Supplementary note: sequential substitutions in a 70-residue minibinder against the phosphatase PhoE

The target was the broad specificity phosphatase PhoE from Pseudonocardiaceae, in a sequence that may represent one domain of the protein.

Target sequence: MIVHLIRHGETSSYATDAGLTSLGIEQAAARGKVLRRTLPEGASVQIGYAPTQRTRQTATVLRAALRKEGKFRLGNCVAMPEFRNLQVRVDGVDHEPTQVRAMASTAGERGWAVEARRFWEAHERGDAMGFWLTTPLLWHESPADVVARFVRAAVGRGSTEHLVVATHSGCMRAIVAWAWGLDPGEPANAEEVTLVTDSGRIDVTFRDITVNLEVPGEWVCEAELSEGCGKSEVVVARE

Starting binder sequence, the first reference: MSLEEIYEEILKSLEKIMADEGEDELIFTEDDREDFKDILQLYYEMGVGGLDEEQMEDLERLFEKYVKNN

Complex structures and changes in binding alike were computed, the latter from a model's assessment of the interface, and nothing was measured experimentally.

The first variant carried a single substitution, Glu54 to Asp, at a position on the binder's third helix. In the reference, Glu54 lay against target Lys33 and Lys68 and formed a salt bridge with target Arg36. Predicted affinity was lower, and the reference was kept. The model did not place Asp54 reliably, so its contacts cannot be described. Because the negative charge was retained, the shorter side chain is the likely cause, perhaps by reaching the basic residues less well.

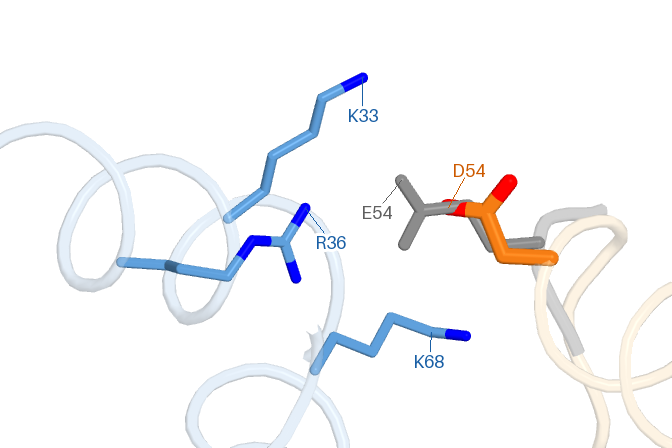
Close-up of Glu54 to Asp, with the old side chain in gray, the new one in orange and target residues Lys33, Arg36 and Lys68 in blue. Here and below, any dashes link polar atoms that lie close in one sampled model; some don't hold up in repeat predictions, and the text doesn't count them.

The second variant combined Gly50 to Ile with Asp52 to Glu, both in the loop between the binder's second and third helices. Gly50 had only a marginal contact with target Ile25, while Asp52 formed a salt bridge with target Lys33. The modelled interface deteriorated, and neither substitution was carried forward. No dependable pose was available for either new side chain. Asp52 to Glu preserved the charge, so the bulk added at position 50 may have been the greater burden, although the pair was not separated.

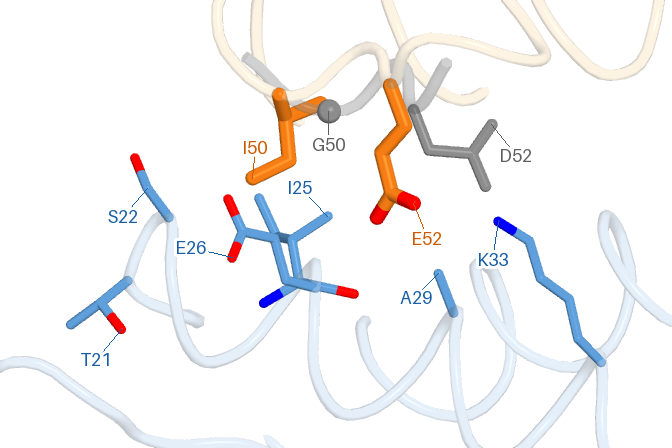
Close-up of Asp52 to Glu and Gly50 to Ile, laid onto the earlier design's pose, with target residues including Ile25, Glu26 and Lys33.

Next, Glu34 to Asn, on the binder's second helix, was paired with Gly49 to Leu in the loop that follows. The backbone of Glu34 hydrogen-bonded to target Arg67, and Gly49 made slight contact with target Ile25. Computed binding was essentially unchanged, and the reference stayed as it was. Asn34 kept only a faint contact with Arg67, while Leu49 touched target Ser22 and Ile25 lightly. Both positions appeared to contribute little here, which would fit the small effect.

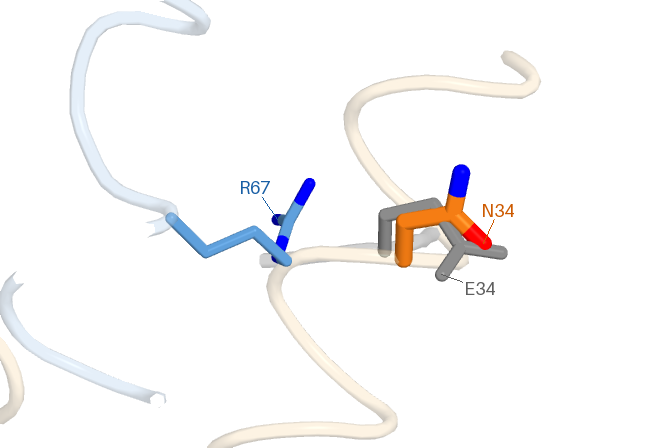
Close-up of Glu34 to Asn, with target residue Arg67.

The fourth variant joined Gln41 to Glu, on the second helix, with Asp52 to Arg in the loop. Gln41 rested against target Thr60, and Asp52 held its salt bridge with target Lys33. Predicted affinity was higher, and both substitutions entered the reference. Glu41 still lay against Thr60, whereas Arg52 now contacted target Ile25 and formed a salt bridge with target Glu26. The binder's Glu45 also gained contacts with target Arg56 and Gln57. Placing a positive charge near Glu26 may have helped, but the pair was tested only together.

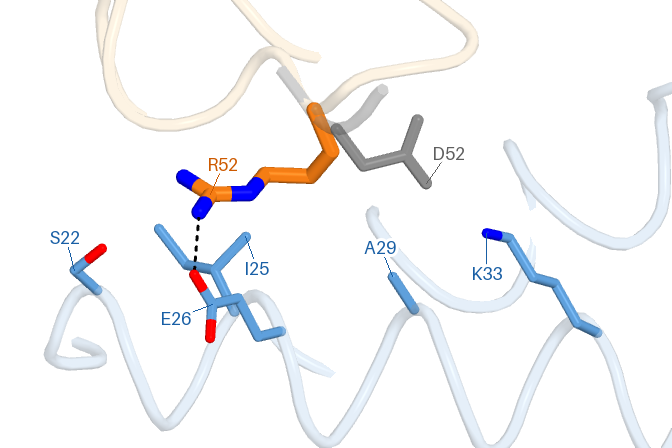
Close-up of Asp52 to Arg, with target residues including Ile25, Glu26, Ala29 and Lys33.

Three substitutions were then combined: Glu34 to Trp and Met46 to Ser on the second helix, and Glu54 to Asp on the third. Glu34 contacted target Arg67 weakly; Met46 sat against target Ile25, Gln57 and Val61; Glu54 contacted target Lys33 and bridged to target Arg36. Computed binding went down sharply, and the reference was retained. None of the new side chains could be positioned with confidence. Replacing Met46 with small, polar Ser probably removed nonpolar contact, though the three effects cannot be apportioned.

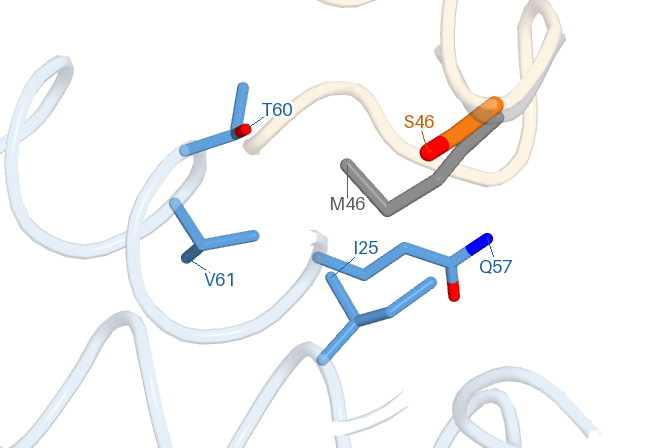
Close-up of Met46 to Ser, laid onto the earlier design's pose, with target residues Ile25, Gln57, Thr60 and Val61.

In the sixth variant, two neighbors on the second helix were altered, Glu45 to Gln and Met46 to Phe. Glu45 lay along target Arg56 and Gln57 and formed a salt bridge with Arg56, while Met46 kept its contacts with target Ile25, Gln57 and Val61. The modelled interface deteriorated severely, leaving the reference in place. The prediction gave no trustworthy contacts for Gln45 or Phe46. Gln is neutral and cannot form the salt bridge with Arg56, a plausible part of the loss; the share due to Phe46 is unknown.

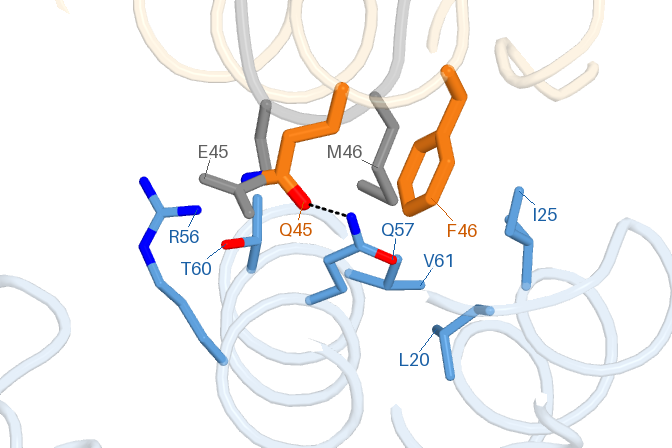
Close-up of Met46 to Phe and Glu45 to Gln, with target residues including Ile25, Arg56, Gln57 and Val61.

The following variant placed two aromatic residues on the second helix, Glu34 to Tyr and Glu45 to Trp. At this stage Glu34 had a weak contact with target Arg67, and Glu45 held its salt bridge with target Arg56 as well as contact with target Gln57. Predicted affinity was much lower, so neither substitution was kept. Where the two aromatic rings would sit remained uncertain. Loss of the negative charge facing Arg56 is again a reasonable explanation, but Tyr34 may have contributed.

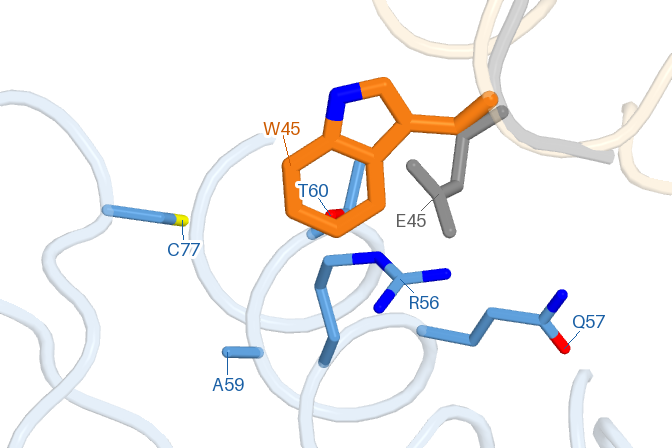
Close-up of Glu45 to Trp, laid onto the earlier design's pose, with target residues including Arg56, Gln57 and Thr60.

The eighth variant tested Asp35 to Tyr alone, also on the second helix. Asp35 had formed a salt bridge with target Arg67 in the starting design, but in the current reference it made no steady contact with the target. Computed binding went up, and Tyr35 was carried forward. Its side chain lay against target Arg67 and Lys68. Nearby, the binder's Glu34 now rested on Arg67 and its Asp38 on target Arg63 and Ala64, while Glu45 lost its packing against target Arg56. An aromatic ring beside two positively charged side chains is a favorable pairing and probably accounts for some of the gain.

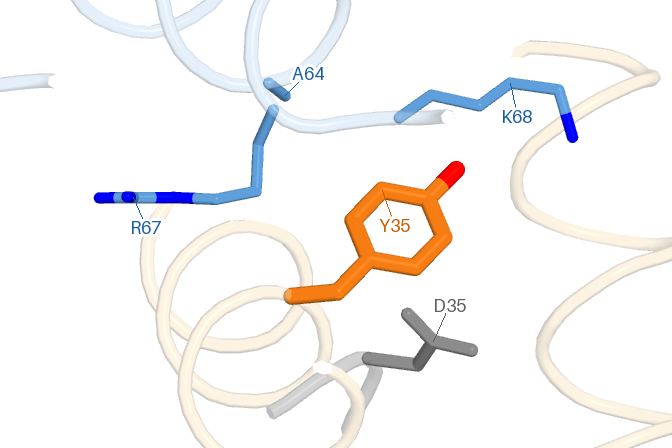
Close-up of Asp35 to Tyr, with target residues Ala64, Arg67 and Lys68.

Leu42 to Ser, on the second helix, was then combined with Asp58 to Gln, on the third. Leu42 filled a site formed by target Thr60, Val61 and Ala64, and Asp58 formed a salt bridge with target Lys68. The modelled interface became far poorer, and the reference did not change. Neither replacement had a pose firm enough to interpret. Both a nonpolar contact and a charge pair were put at risk, and the variant does not show which mattered more.

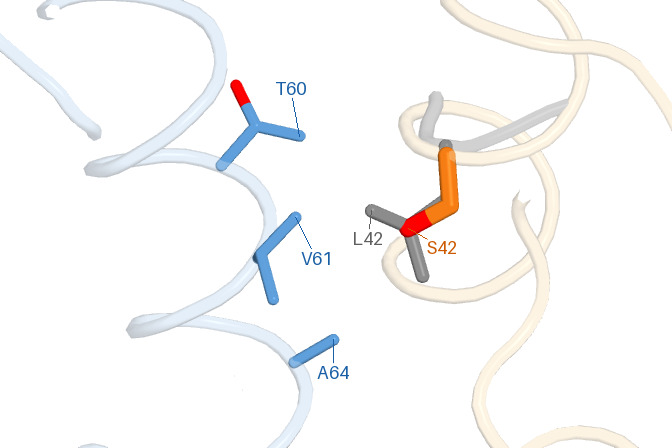
Close-up of Leu42 to Ser, laid onto the earlier design's pose, with target residues Thr60, Val61 and Ala64.

In the tenth variant, the newly introduced Tyr35 was changed to Glu and Asp38 to Trp. Tyr35 lay over target Arg67 and Lys68; Asp38 touched target Arg63, Ala64 and Arg67 and formed salt bridges with both arginines. A steep fall in predicted affinity followed, and Tyr35 and Asp38 were retained. The new contacts could not be read from the model. Trp38 carries no charge to pair with the two arginines, which may explain much of the loss, although Tyr35 was removed at the same time.

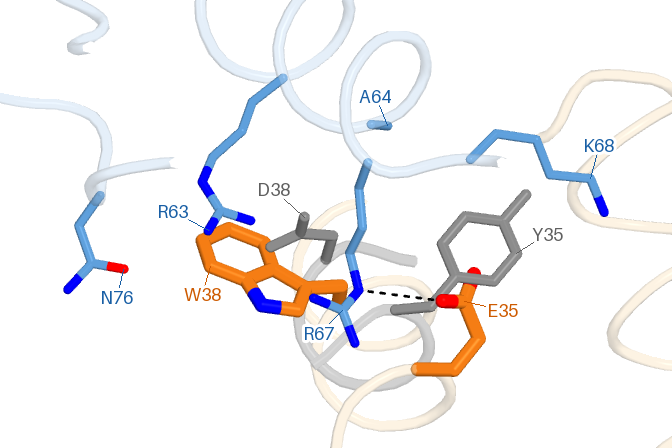
Close-up of Asp38 to Trp and Tyr35 to Glu, with target residues including Arg63, Ala64, Arg67 and Lys68.

Glu34 to Lys and Tyr35 to Trp came next, side by side on the second helix. Glu34 rested against target Arg67, and Tyr35 against target Arg67 and Lys68. Computed binding was far lower, and the reference stood. The placement of both new residues was unclear. Lys34 would bring a positive charge towards the already positive Arg67, so repulsion is a likely factor; whether Trp35 was itself harmful cannot be determined.

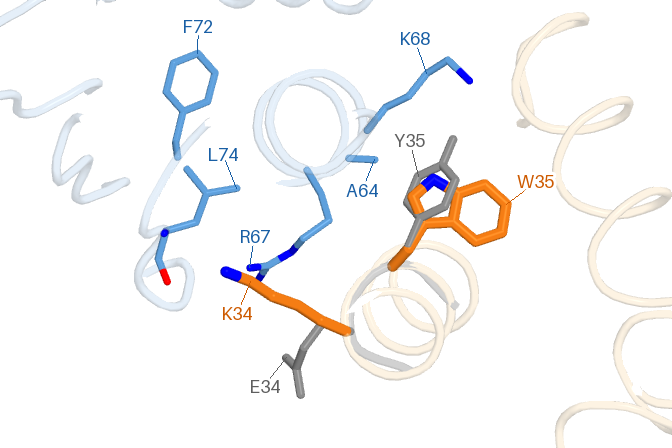
Close-up of Tyr35 to Trp and Glu34 to Lys, laid onto the earlier design's pose, with target residues including Arg67, Lys68 and Phe72.

The twelfth variant paired Glu34 to Arg with Leu42 to Lys. As before, Glu34 contacted target Arg67, and Leu42 was set among target Thr60, Val61 and Ala64. The modelled interface was badly weakened, and both substitutions were dropped. Their side chains had no reliable location. Each brought a positive charge to a surface rich in arginine and lysine, and Lys42 also replaced a nonpolar group, so unfavorable charge is the simplest inference.

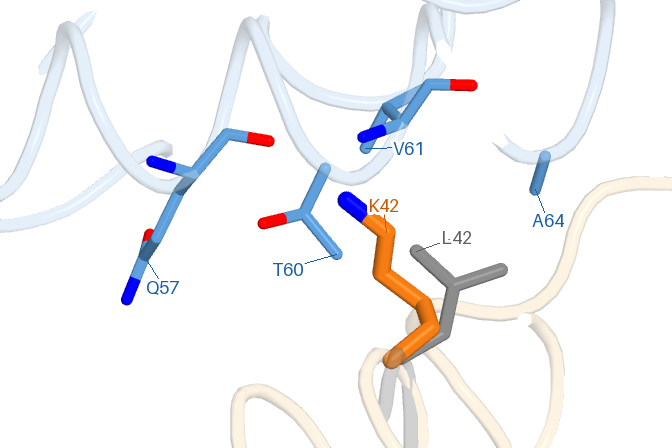
Close-up of Leu42 to Lys, laid onto the earlier design's pose, with target residues Gln57, Thr60, Val61 and Ala64.

Three substitutions away from the main contacts were then made together: Met18 to Val on the first helix, Asp31 to Asn on the second, and Leu51 to Ile in the loop. None of the original residues had a steady contact with the target. Predicted affinity was higher, and all three were carried forward. Asn31 touched target Arg67 and Gly70 lightly, Val18 and Ile51 remained without steady contact, and the binder's Arg52 lost its contact with target Ala29. These changes do not explain the improvement.

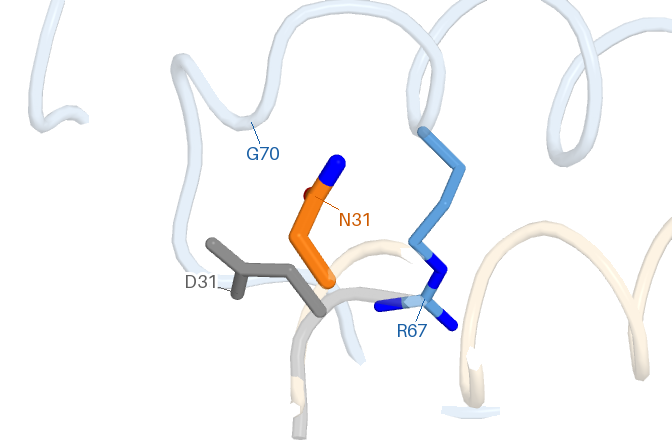
Close-up of Asp31 to Asn, with target residues Arg67 and Gly70.

The next variant combined Glu45 to Asp, on the second helix, with Arg52 to Thr in the loop. Glu45 formed a salt bridge with target Arg56; Arg52 contacted target Ile25 and bridged to target Glu26. The modelled interface improved, and the reference now contained Asp45 and Thr52. Asp45 preserved the salt bridge with Arg56, while Thr52 made only slight contact with target Ala29. The binder's Glu54 gained a salt bridge with target Lys68, but Glu41, Leu42 and Met46 lost contacts with target Thr60, Ala64 and Val61, respectively. With contacts both gained and lost, the source of the improvement is unclear.

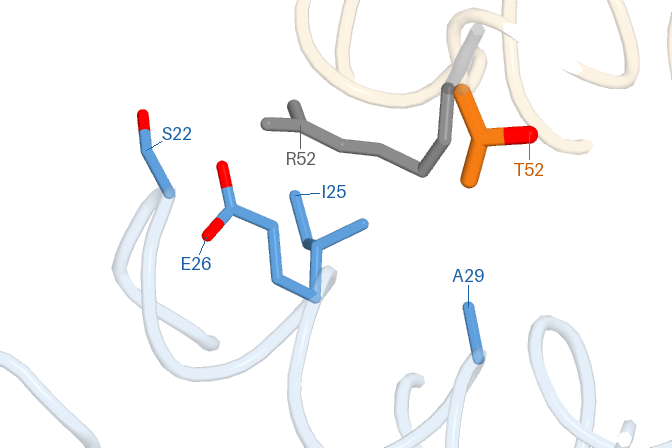
Close-up of Arg52 to Thr, with target residues Ser22, Ile25, Glu26 and Ala29.

Asp38 to Ala, Glu41 to Asp and Glu54 to Tyr were introduced together. Asp38 formed salt bridges with target Arg63 and Arg67 and also contacted Ala64; Glu41 now bridged to Arg63; Glu54 bridged to target Arg36 and Lys68. Computed binding collapsed, and all three original residues were kept. The variant's contacts at these sites were not resolved. Ala38 and Tyr54 both removed negative charge facing basic residues, the probable common cause, with the contribution of Asp41 unknown.

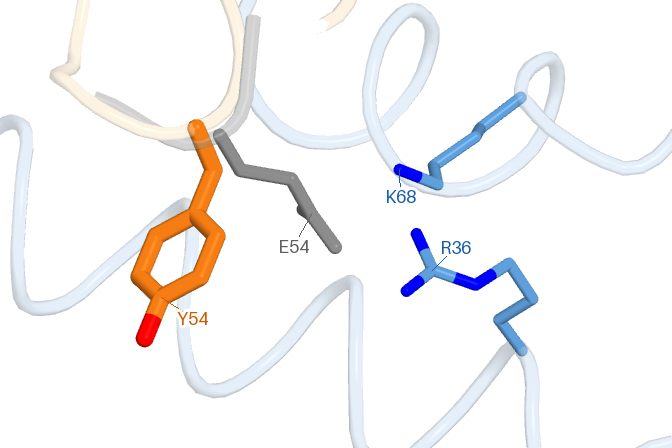
Close-up of Glu54 to Tyr, laid onto the earlier design's pose, with target residues Arg36 and Lys68.

Glu41 to Trp was examined by itself. In the reference, Glu41 formed a salt bridge with target Arg63. Predicted affinity was practically unaltered, and Glu41 remained in the reference. Trp41 lay against target Thr60 instead, and the binder's Leu42 regained contact with target Ala64. The added contacts may have offset the lost salt bridge.

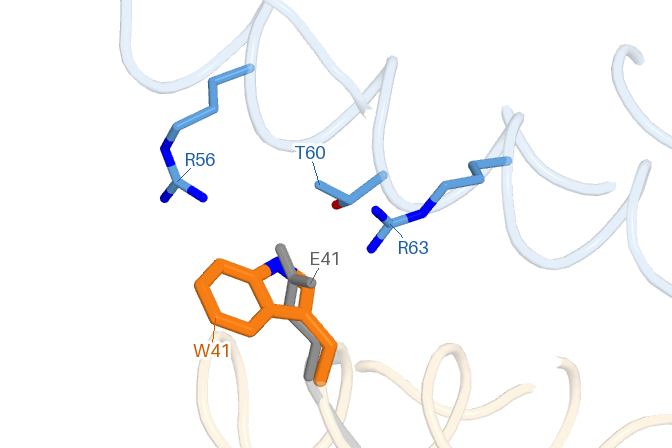
Close-up of Glu41 to Trp, with target residues Arg56, Thr60 and Arg63.

Another single substitution, Asp45 to His, affected the residue that formed a salt bridge with target Arg56. Computed binding dropped steeply, and Asp45 was retained. His45 made only a glancing contact with Arg56. Since nothing else was changed, the loss belongs to this position, and removal of the negative charge is its most likely cause.

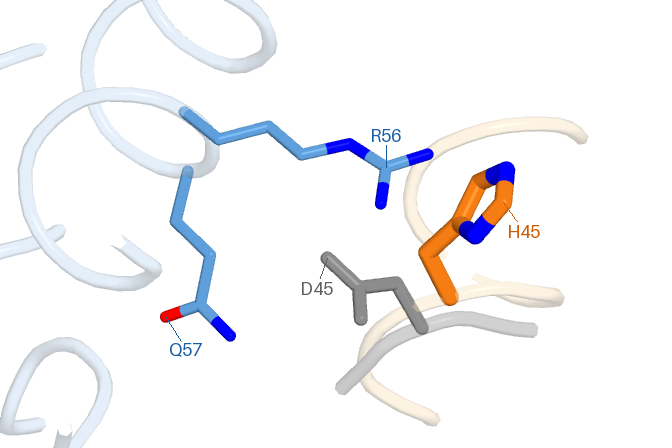
Close-up of Asp45 to His, with target residues Arg56 and Gln57.

Glu34 to Pro and Glu54 to Ile formed the eighteenth variant. Glu34 lay against target Arg67, while Glu54 contacted target Lys68 and made salt bridges with Lys68 and target Arg36. The modelled interface was much worse, and the reference was unchanged. Pro34 still contacted Arg67 and Ile54 still contacted Lys68, but both salt bridges from position 54 were gone. Uncharged Ile cannot replace them, which probably contributed, although Pro34 was not tested separately.

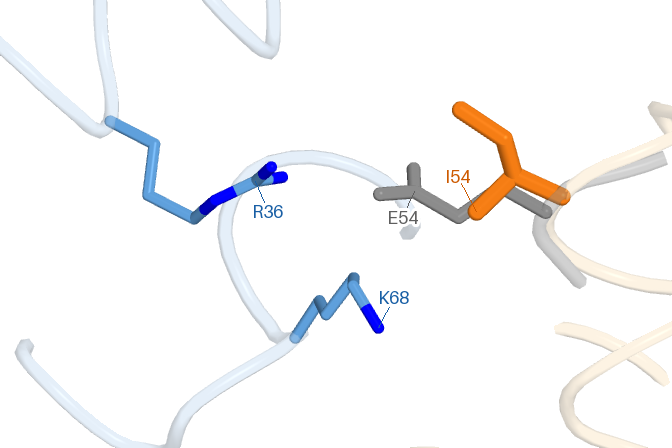
Close-up of Glu54 to Ile, with target residues Arg36 and Lys68.

The overall best design was therefore the reference containing Val18, Asn31, Tyr35, Glu41, Asp45, Ile51 and Thr52, with a predicted affinity far higher than that of the starting design.

Final binder sequence: MSLEEIYEEILKSLEKIVADEGEDELIFTENDREYFKDILELYYDMGVGGITEEQMEDLERLFEKYVKNN

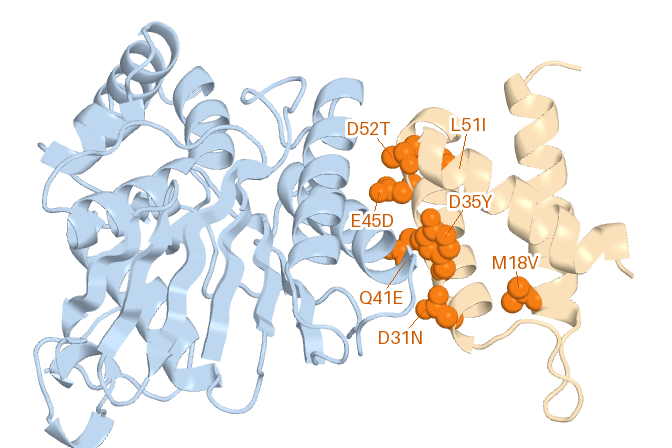
The whole final complex, with the target in pale blue, the binder in pale orange and the side chains that differ from the start as orange spheres.

Taken together, the predictions favored a binder that met this target's basic helical surface with negative charge, around a small nonpolar center. On the binder's second helix, Asp38 faced target Arg63 and Arg67, and position 45 faced target Arg56. Either Glu or Asp kept the latter salt bridge, whereas His alone was strongly unfavorable. On the third helix, Glu54 served target Arg36 and Lys68; even shortening it to Asp lowered predicted affinity. Asp58 also paired with Lys68, but was changed only in company. Tyr35 was favored beside target Arg67 and Lys68, and its benefit over Asp was isolated.

Leu42 and Met46 supplied the nonpolar contacts, with target Thr60 and Val61 and with target Ile25 and Gln57, respectively. Polar replacements at either position, and Phe at 46, appeared only in poor combinations, so retaining Leu and Met is the cautious choice. Position 41 was more tolerant, since Glu and Trp were predicted to be nearly equivalent. Position 34 accepted Asn in a neutral pair, but Lys and Arg occurred only in strongly unfavorable ones. The loop at position 52 remains unresolved, because Arg and Thr each arrived with another substitution in an improved variant.

The predictions thus advise against adding positive charge near target Arg67, and against neutralizing the acidic residues at positions 45 and 54. The binder's Arg61, which lies near target Lys68 with like charge, was never varied and may be a remaining weakness.